The target was SpoVG, a putative septation protein from bacteria. The site lay along its C-terminal helix and extended onto the neighbouring strands and loops, and the binder was a nanobody (VHH).

Target sequence: MEVTEVKVFPVQEDRLKAYVTITFDHCFVVRDLKVISGNNGLFVAMPSKKRKDGTYRDMAHPLNNETRQMIESKVLEEYQKEIQKKL

Starting nanobody: EVQLVESGGGLVQPGGSLTLSCAASGSDFRILYMAWYRQAPGKKRELVAGILTAVNTSYMDSVKGRFTISRDNAKNSVYLQMNSLRAEDTAVYYCAAVDLGSRGFKGYWGQGTLVTVSS

The predicted pose of the binder on its target:
């Protein structure tokens, strides 16, 4: 399974820095990932839905840490390219 | 307003090493994208290395394996460790930042520090 496209849409909000869409193997898309500013810097949040009890549940997510790190790396790499354009 | 102060430039022999430092002030350092650019005489300014998080870094091809960018959020500083220096690395090196918390993602530049690699 390979990430074949990452689209990053930067926004100007406090913690939310971008919306992200990723495509796997040229044939499967996941929308509504987000780049978030956390206490230890930026991280990538999976698309999620707010439950009735106020907690969040991911609608799509990696099943292991290796896959999570790969997705995060690809997304942040593309985000870095977008912000470099401001220089 | 972000202010960037570079240091560590100088004259070094081929094969030698230097460490560049850039201290940032005037913004939350954790939300700064940091980068090093360089400009040799008669050439365009080029991206050398960038760092978004401690592990999300990028390098131009000619410096991979020789240069390492790092950041120390406690000291509000970014570093460029330059090893195995070559004459072609001679340039003015600039620290740059993008403030990801600012409206419009404001960019900032340091004054530059000269690195000369010569026998």
């Amino acid at each position: 399974m390979e990430v074949t496209e990452v689209k990053v849409f930067p926004v100007q909000e406090d913690r939310l820095k971008a919306y992200v869409t990723i495509t796997f193997d040229h044939c499967f898309v996941v929308r509504d990932l987000k780049v978030i500013s956390g206490n230890n810097g930026l991280f990538v949040a999976m698309p999620s839905k707010k439950r009735k009890d106020g907690t969040y549940r991911d609608m799509a997510h990696p099943l292991n840490n290796e896959t999570r790190q790969m997705i995060e790396s690809k997304v942040l790499e593309e985000y870095q390219k977008e912000i470099q354009k401001k220089l | 307003e972000v202010q960037l102060v570079e240091s560590g430039g100088g004259l070094v022999q081929p094969g030698g090493s230097l460490t560049l430092s850039c201290a940032a002030s005037g913004s939350d350092f954790r939300i700064l994208y940091m980068a090093w650019y360089r400009q040799a005489p008669g050439k365009k300014r080029e991206l050398v290395a960038g760092i978004l998080t401690a592990v999300n870094t990028s390098y131009m091809d000619s410096v991979k394996g020789r240069f390492t960018i790092s950041r120390d959020n406690a000291k509000n500083s970014v570093y460029l460790q330059m090893n195995s220096l070559r004459a072609e690395d001679t340039a003015v090196y600039y620290c740059a930042a993008v403030d990801l918390g600012s409206r419009g993602f404001k960019g900032y530049w340091g004054q530059g520090t000269l690195v000369t690699v010569s026998s």

All structures and binding outcomes described here were predicted by computation, not measured. Residues are numbered sequentially along each chain, without an antibody numbering scheme.

In the starting model, the nanobody's Y33, L52, N56 and S58 gathered around Q80 on the target helix. Its Y37, A96, V98 and W109 surrounded the target's terminal L87, while L100 in CDR3 reached the target's K17 and I83. Each round mutated the baseline, meaning the best design so far, and was judged against it.

Round 1 combined Y33D in CDR1 with S58T in CDR2. Y33 had hydrogen-bonded to the target's Q80 and Q84 and lain against I83, and S58 had also bonded to Q80. Predicted binding was greatly reduced, and the variant could not be placed reliably on the target. Trading a broad aromatic ring for a short, charged side chain seemed the likelier cause, although the milder S58T was not tested separately.

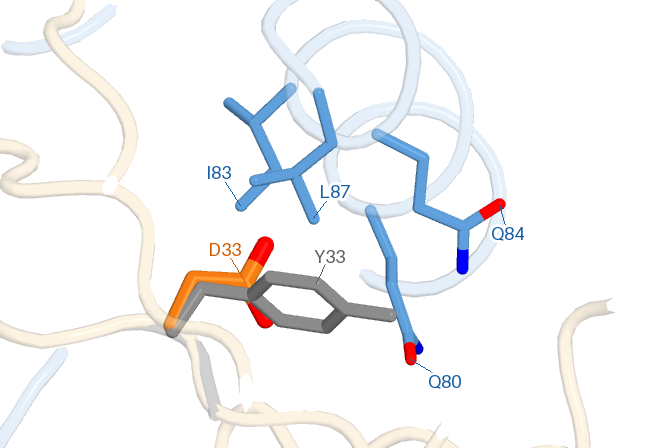
Y33D is overlaid on the baseline pose, with the old side chain in gray, the new one in orange and target residues Q80, I83, Q84 and L87 in blue. Here and below, any dashes link polar atoms that lie close in one sampled model; the text goes by what most predictions agree on, which may be fewer bonds.

Round 2 tried Y33H with L52A. Alongside Y33 on the helix, L52 had rested against the target's L42, L76, Y79 and Q80. The pair sharply reduced predicted binding, again leaving no dependable model of the complex. Histidine is smaller and more polar than tyrosine, and alanine lacks most of leucine's side chain, so either could have left this largely hydrophobic surface poorly covered.

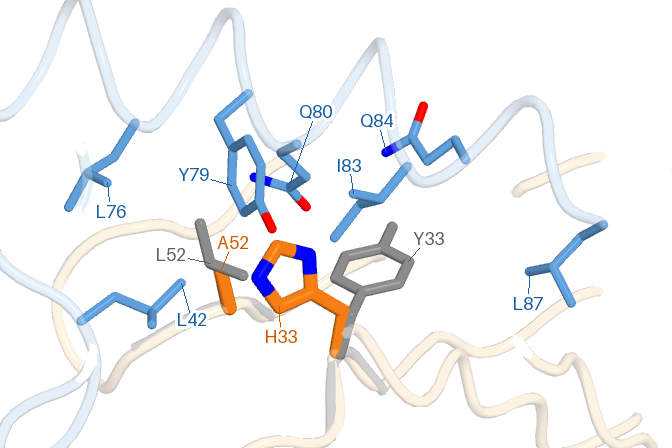
Y33H and L52A are superimposed on the baseline pose, near target residues including L42, L76, Q80 and I83.

Round 3 introduced D28N and S58L. D28 in CDR1 had made no consistent contact, whereas S58 had its hydrogen bond to the target's Q80. Predicted binding improved, and both mutations entered the baseline. L58 now packed against Q80, and N28 grazed the target's N39. Elsewhere, the nanobody's I31 met target G41, while its L100 and S102 gained backbone hydrogen bonds to target S37 and K17, respectively. Nonpolar packing at position 58 may have been worth more than an exposed hydrogen bond, but removing the charge at 28 could also have helped.

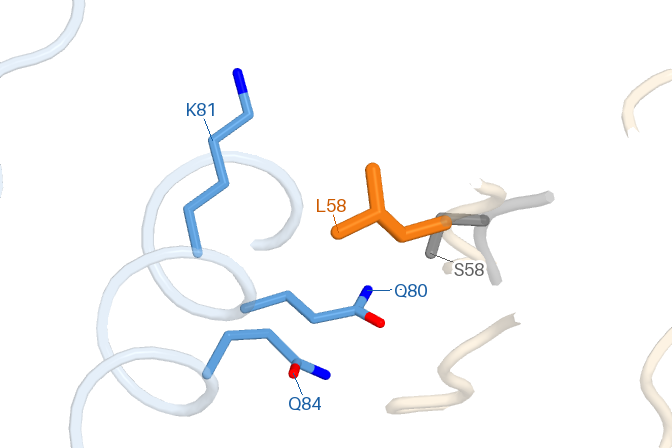
S58L is shown beside the target's Q80, K81 and Q84.

Round 4 made the single mutation T57K, at a CDR2 residue that had only brushed the target's Q80. Predicted binding was essentially unchanged, so the baseline kept threonine. Lysine stayed just as peripheral, though the nanobody's G50 gained a backbone hydrogen bond to Q80. This side chain probably pointed toward solvent, where extra length and charge are easily accommodated.

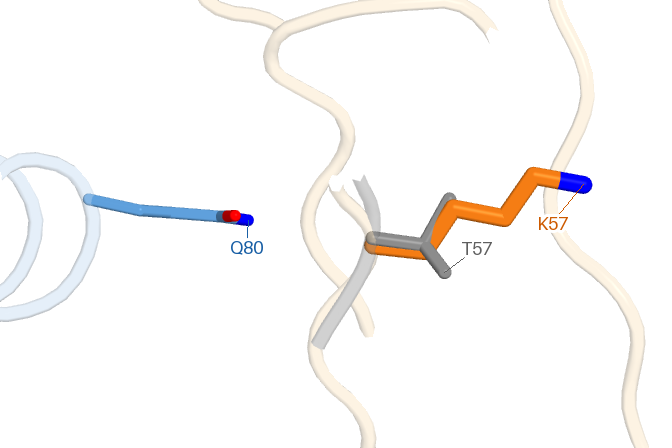
T57K appears with the target's Q80.

Round 5 paired G50R with T53H in CDR2. G50 had been in marginal contact with the target's Q80 and Q84, and T53 with L76. Predicted binding was severely reduced, and no trustworthy pose emerged. Both mutations put bulky side chains where small ones had sat close to the helix, so crowding was a plausible cause, though it could not be assigned to either.

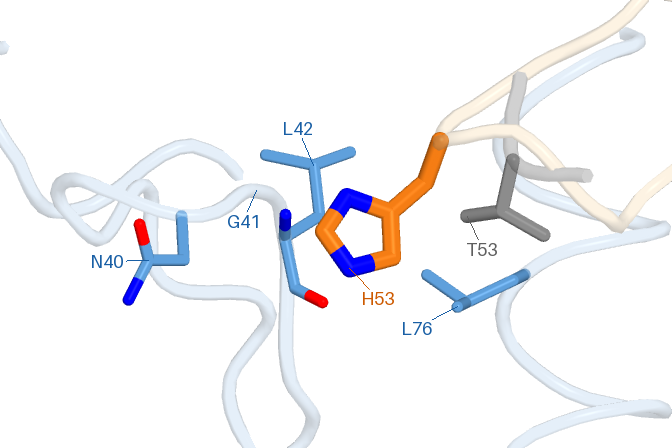
T53H is laid onto the baseline pose beside the target's N40, G41, L42 and L76.

Round 6 brought I51L together with R103Q. The backbone of I51 had hydrogen-bonded to the target's Q80, while R103 in CDR3 had leaned on E13 and formed a salt bridge with D14. Predicted binding was reduced, and neither mutation was kept. The nanobody shifted, leaving L51 scarcely in reach of Q80 and Q103 without a regular partner. Its I31, L47 and L52 lost packing against target G41, Q84 and L76, respectively, although other contacts formed. The cost may have come from the lost salt bridge, or from leucine altering how CDR2 was supported.

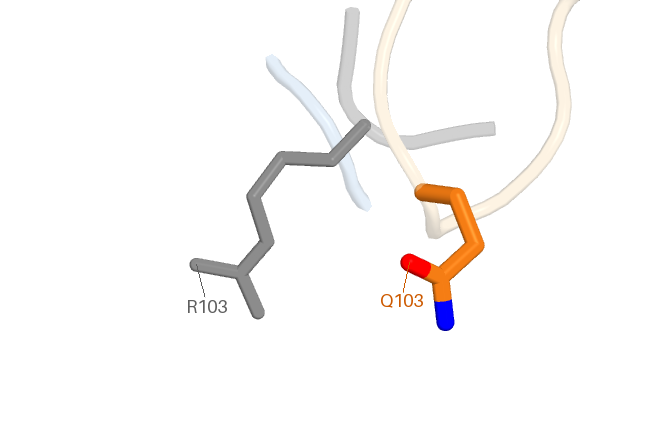
R103Q is shown with the baseline nanobody laid onto the new pose and no target residue near enough to draw.

Round 7 tested N56V alone. N56 had hydrogen-bonded to the backbone of the target's S73, touched L76 and bonded through its own backbone to Q80. The mutation improved predicted binding and was carried forward. Valine gave up those hydrogen bonds and packed against the target's L76 and E77, while the nanobody's W109 lost contact with target L87. A compact, branched side chain apparently suited this stretch of helix better than an amide, which must shed water to make its bonds.

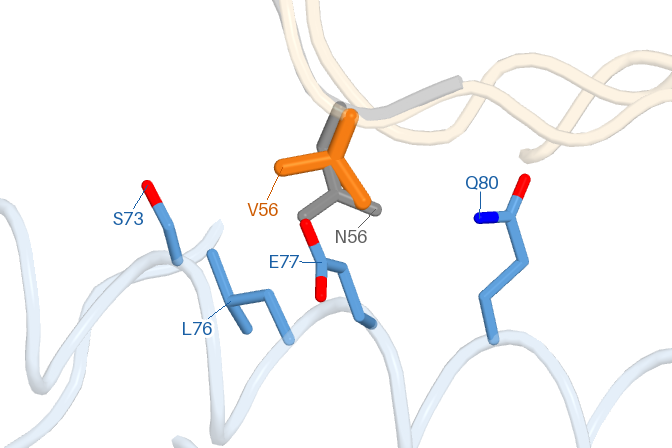
N56V is drawn with the target's S73, L76, E77 and Q80.

In round 8, L52F replaced a leucine that had nestled among the target's L42, L76 and Q80. Predicted binding was reduced, and leucine stayed. Phenylalanine kept those partners and also reached Y79 and I83, but the nanobody's I31 came away from target G41. The longer list of contacts did not explain the loss; possibly the rigid ring was too large to fit without displacing its neighbours.

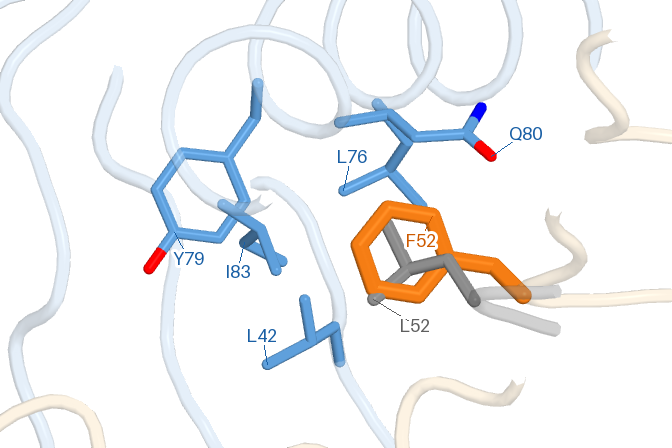
L52F is seen among the target's L42, L76, Y79, Q80 and I83.

Round 9 examined V56T, where valine had lain against the target's L76 and E77. Predicted binding stayed about the same, and the baseline retained valine. Threonine touched both residues and Q80 as well. Because the two side chains share a size and a branched beta carbon but differ in polarity, shape seemed to matter more here than strict hydrophobicity.

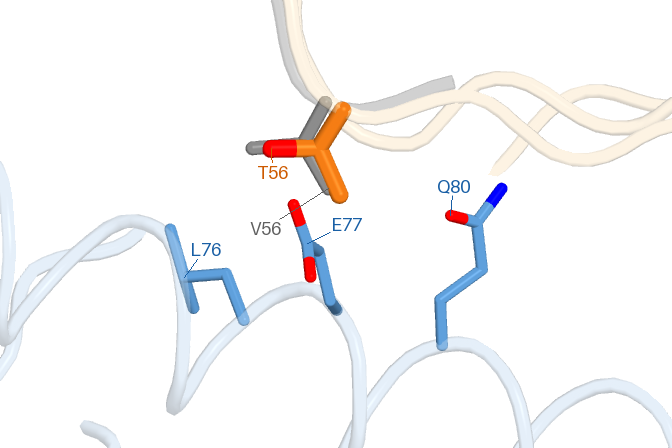
V56T is pictured next to the target's L76, E77 and Q80.

Round 10 changed CDR3 with L100Y and R103S. L100 had packed against the target's L42 and I83 and made backbone hydrogen bonds to K17 and S37. R103 had contacted the target's Q12 and E13, bonding to the backbone of Q12. Predicted binding was effectively unchanged, and the pair was not adopted. Y100 preserved the packing and the K17 bond but not the S37 bond, while S103 only skimmed E13. Unless the effects cancelled, position 100 accepted another large side chain and the arginine was dispensable, which cast more suspicion on I51L in round 6.

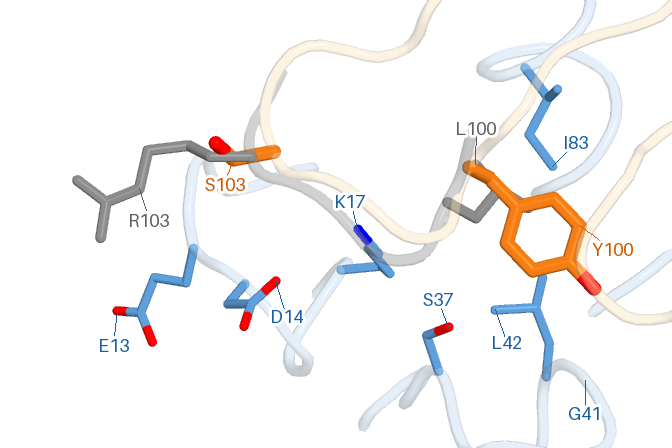
L100Y and R103S are shown with target residues including E13, K17, S37, L42 and I83.

Round 11 combined T57E and A96I, at residues that had lightly touched the target's Q80 and L87, respectively. The result was reduced predicted binding, so the baseline stood. I96 packed against L87 and E57 remained marginal, but the nanobody's V98 lost target I83, and its N28 and R30 lost their contacts with target N39 and N40. R30 also came near the target's like-charged R15. Extra bulk at the base of CDR3 may have disturbed the fit, although the new acid at 57 could not be excluded.

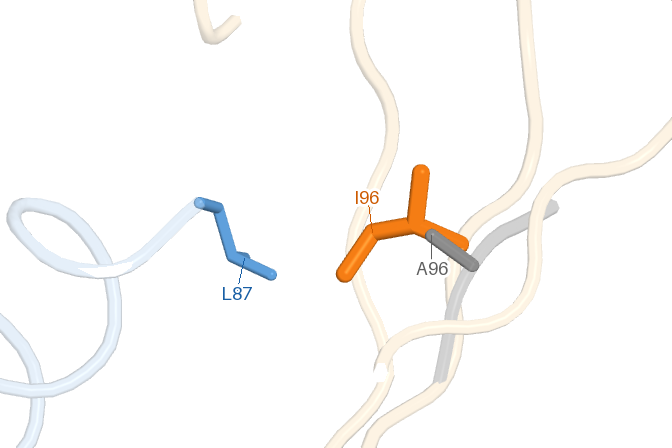
A96I appears beside the target's L87.

Round 12 made V98I and F105L in CDR3. V98 had rested on the target's I83 and L87, and F105 on K86. Predicted binding improved, making this the new baseline. Both replacements kept the same partners. The nanobody's A96 and W109 now packed against target L87, while Y33 lost its hydrogen bond to target Q80. A snugger hydrophobic fit around the end of the helix was a reasonable explanation, with the share of each mutation unknown.

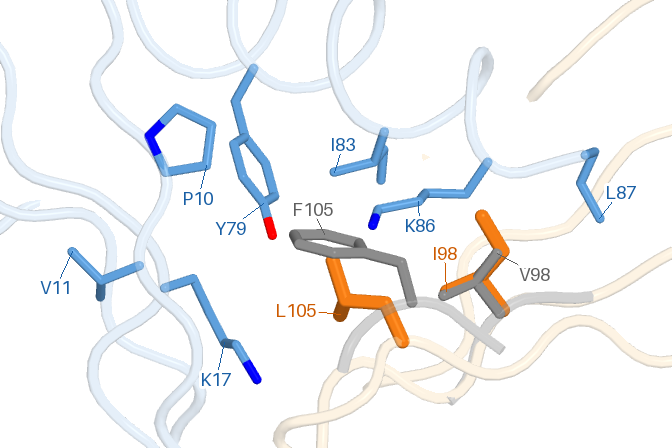
V98I and F105L are drawn with target residues including I83, K86 and L87.

Round 13 tested V56Y, replacing a valine that in this baseline touched the target's L76, E77 and Q80. Predicted binding was greatly reduced. Tyrosine reached along the helix to E72 and S73, hydrogen-bonded to E72 and still met L76, but the nanobody's L100 lost its packing on target I83. Taken with the asparagine, valine and threonine variants, this suggested that position 56 had room for a short, branched residue, and that a large ring fitted only at a cost elsewhere.

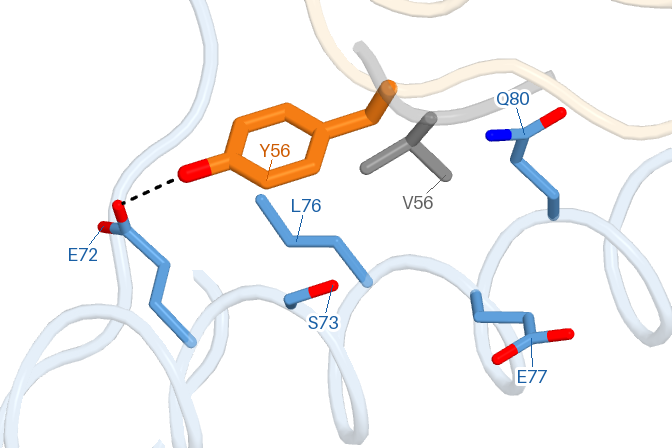
V56Y is shown alongside the target's E72, S73, L76, E77 and Q80.

Round 14 paired A97Y with S102E. A97 had made only glancing contact with the target's L87, and the backbone of S102 had bonded to K17. Together they strongly reduced predicted binding. Neither new residue held a lasting contact, and the nanobody's N28, R30 and L100 lost their links to target N39, N40 and S37. Tyrosine may have distorted the base of CDR3, or glutamate may have been repelled by the target's acidic E13 and D14.

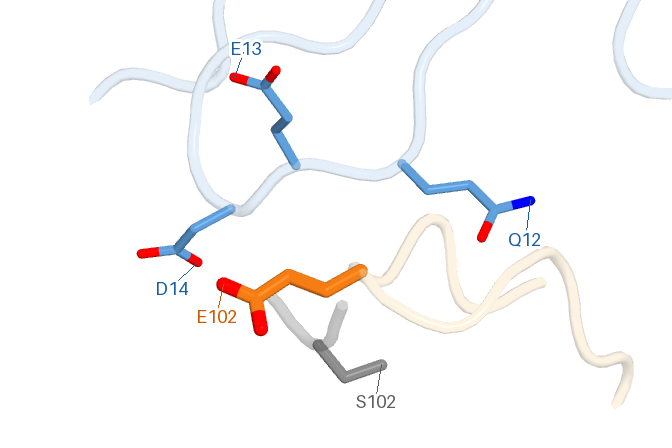
S102E appears with the target's Q12, E13 and D14, with the baseline nanobody overlaid on the new pose.

Round 15 introduced S102D and R103K. S102 had its backbone bond to the target's K17, while R103 had touched E13 and hydrogen-bonded with Q12 and D14. Predicted binding showed no clear change, and the baseline was retained. D102 merely grazed D14 and K17, whereas K103 lay against Q12 and E13 and kept the backbone bond to D14. An acid at 102 was thus tolerable in this pairing, hinting that A97Y had been the larger problem in round 14.

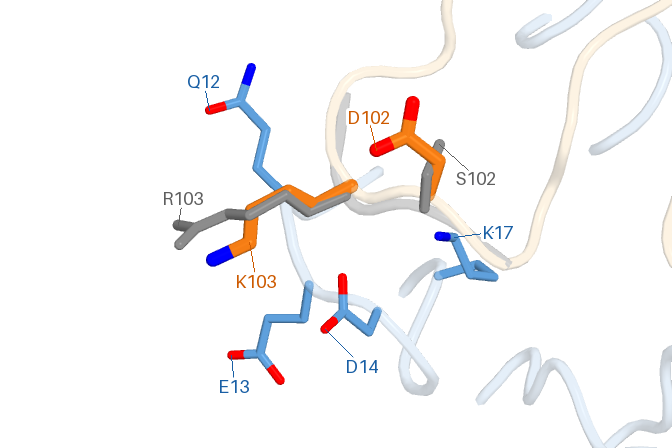
S102D and R103K are pictured with the target's Q12, E13, D14 and K17.

Round 16 tried L100K with G101N. L100 had bridged the target's L42 and I83 while its backbone bonded to K17 and S37, and G101 had sat at the edge of D14, K17 and S37. Predicted binding was reduced by a wide margin. K100 kept only the I83 contact, and although N101 hydrogen-bonded to K17, CDR1 lost contacts with target N39 and G41. A charge on the hydrophobic patch, the loss of glycine's flexibility, or both could have unseated the loop.

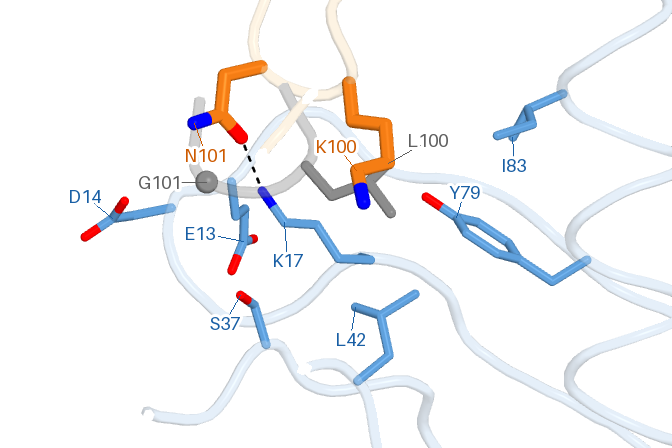
L100K and G101N are seen with target residues including D14, K17, S37, L42 and I83.

Round 17 combined I31L and L105G. I31 had packed against the target's G41, and L105 against K86. Predicted binding was about the same, and neither was carried forward. L31 touched both S37 and G41 on the target, G105 made no sustained contact, and the nanobody's L100 lost its backbone bond to S37. The K86 contact therefore seemed to contribute little, unless L31 compensated for its loss.

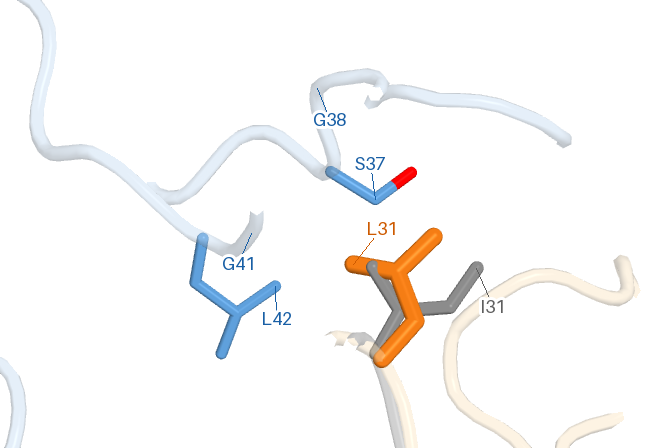
I31L is drawn beside the target's S37, G38, G41 and L42.

Round 18 made I31N and G104S. I31 had rested on the target's G41, and G104 had no regular partner. Predicted binding was practically unchanged, leaving the baseline in place. N31 hydrogen-bonded to the target's S37 and the backbone of G38, while S104 just reached Q12. Polar bonds could apparently stand in for packing at this edge of the site.

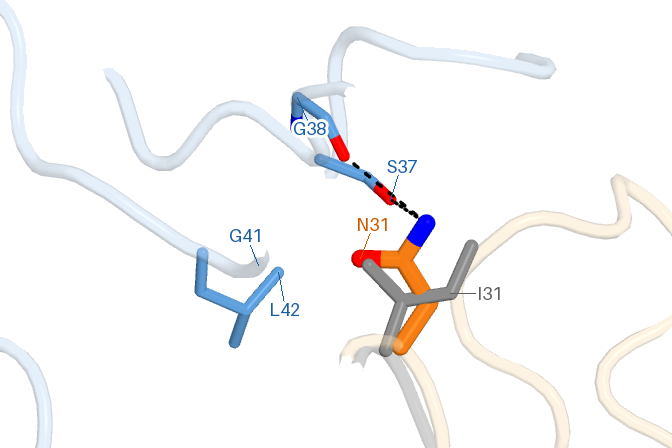
I31N is shown near the target's S37, G38, G41 and L42.

The best design overall was the baseline set in round 12, carrying D28N, N56V, S58L, V98I and F105L. Its predicted binding was greatly improved over the start, and its interface was modelled with confidence.

Final nanobody: EVQLVESGGGLVQPGGSLTLSCAASGSNFRILYMAWYRQAPGKKRELVAGILTAVVTLYMDSVKGRFTISRDNAKNSVYLQMNSLRAEDTAVYYCAAIDLGSRGLKGYWGQGTLVTVSS

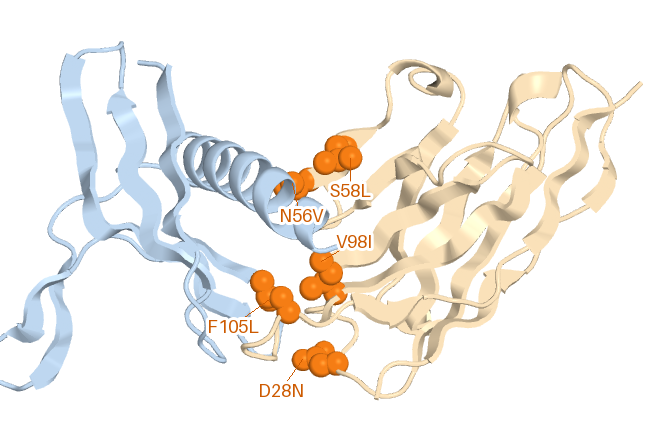
The whole final complex is shown with the target in pale blue, the nanobody in pale orange and the side chains that differ from the start as orange spheres.

The predictions favored a close-fitting, mostly nonpolar surface over the target's L42 and its C-terminal stretch from L76 to L87. On the nanobody, that meant tyrosine at 33, leucine at 52 and a small beta-branched residue, valine or threonine, at 56. Leucine at 58 and isoleucine at 98 also belonged to this surface, though each arrived with a second mutation. The nanobody's Y37, A96, I98 and W109 enclosed target L87, and leucine or tyrosine at 100 covered target L42 and I83 while bonding through the backbone to K17. Nanobody positions 31, 57 and 102 to 105 were more permissive, each accepting at least one substitution with little predicted effect.

The clearest things to avoid were aromatic rings at nanobody positions 52 and 56, which reduced predicted binding even as they reached new target residues. On the less certain evidence of paired mutations, the predictions also disfavored smaller polar residues at 33, alanine at 52, lysine at 100 with loss of glycine at 101, and added bulk at 50, 53, 96 or 97. Across this site, they favored side chains that matched the available space over those that simply touched more of the target.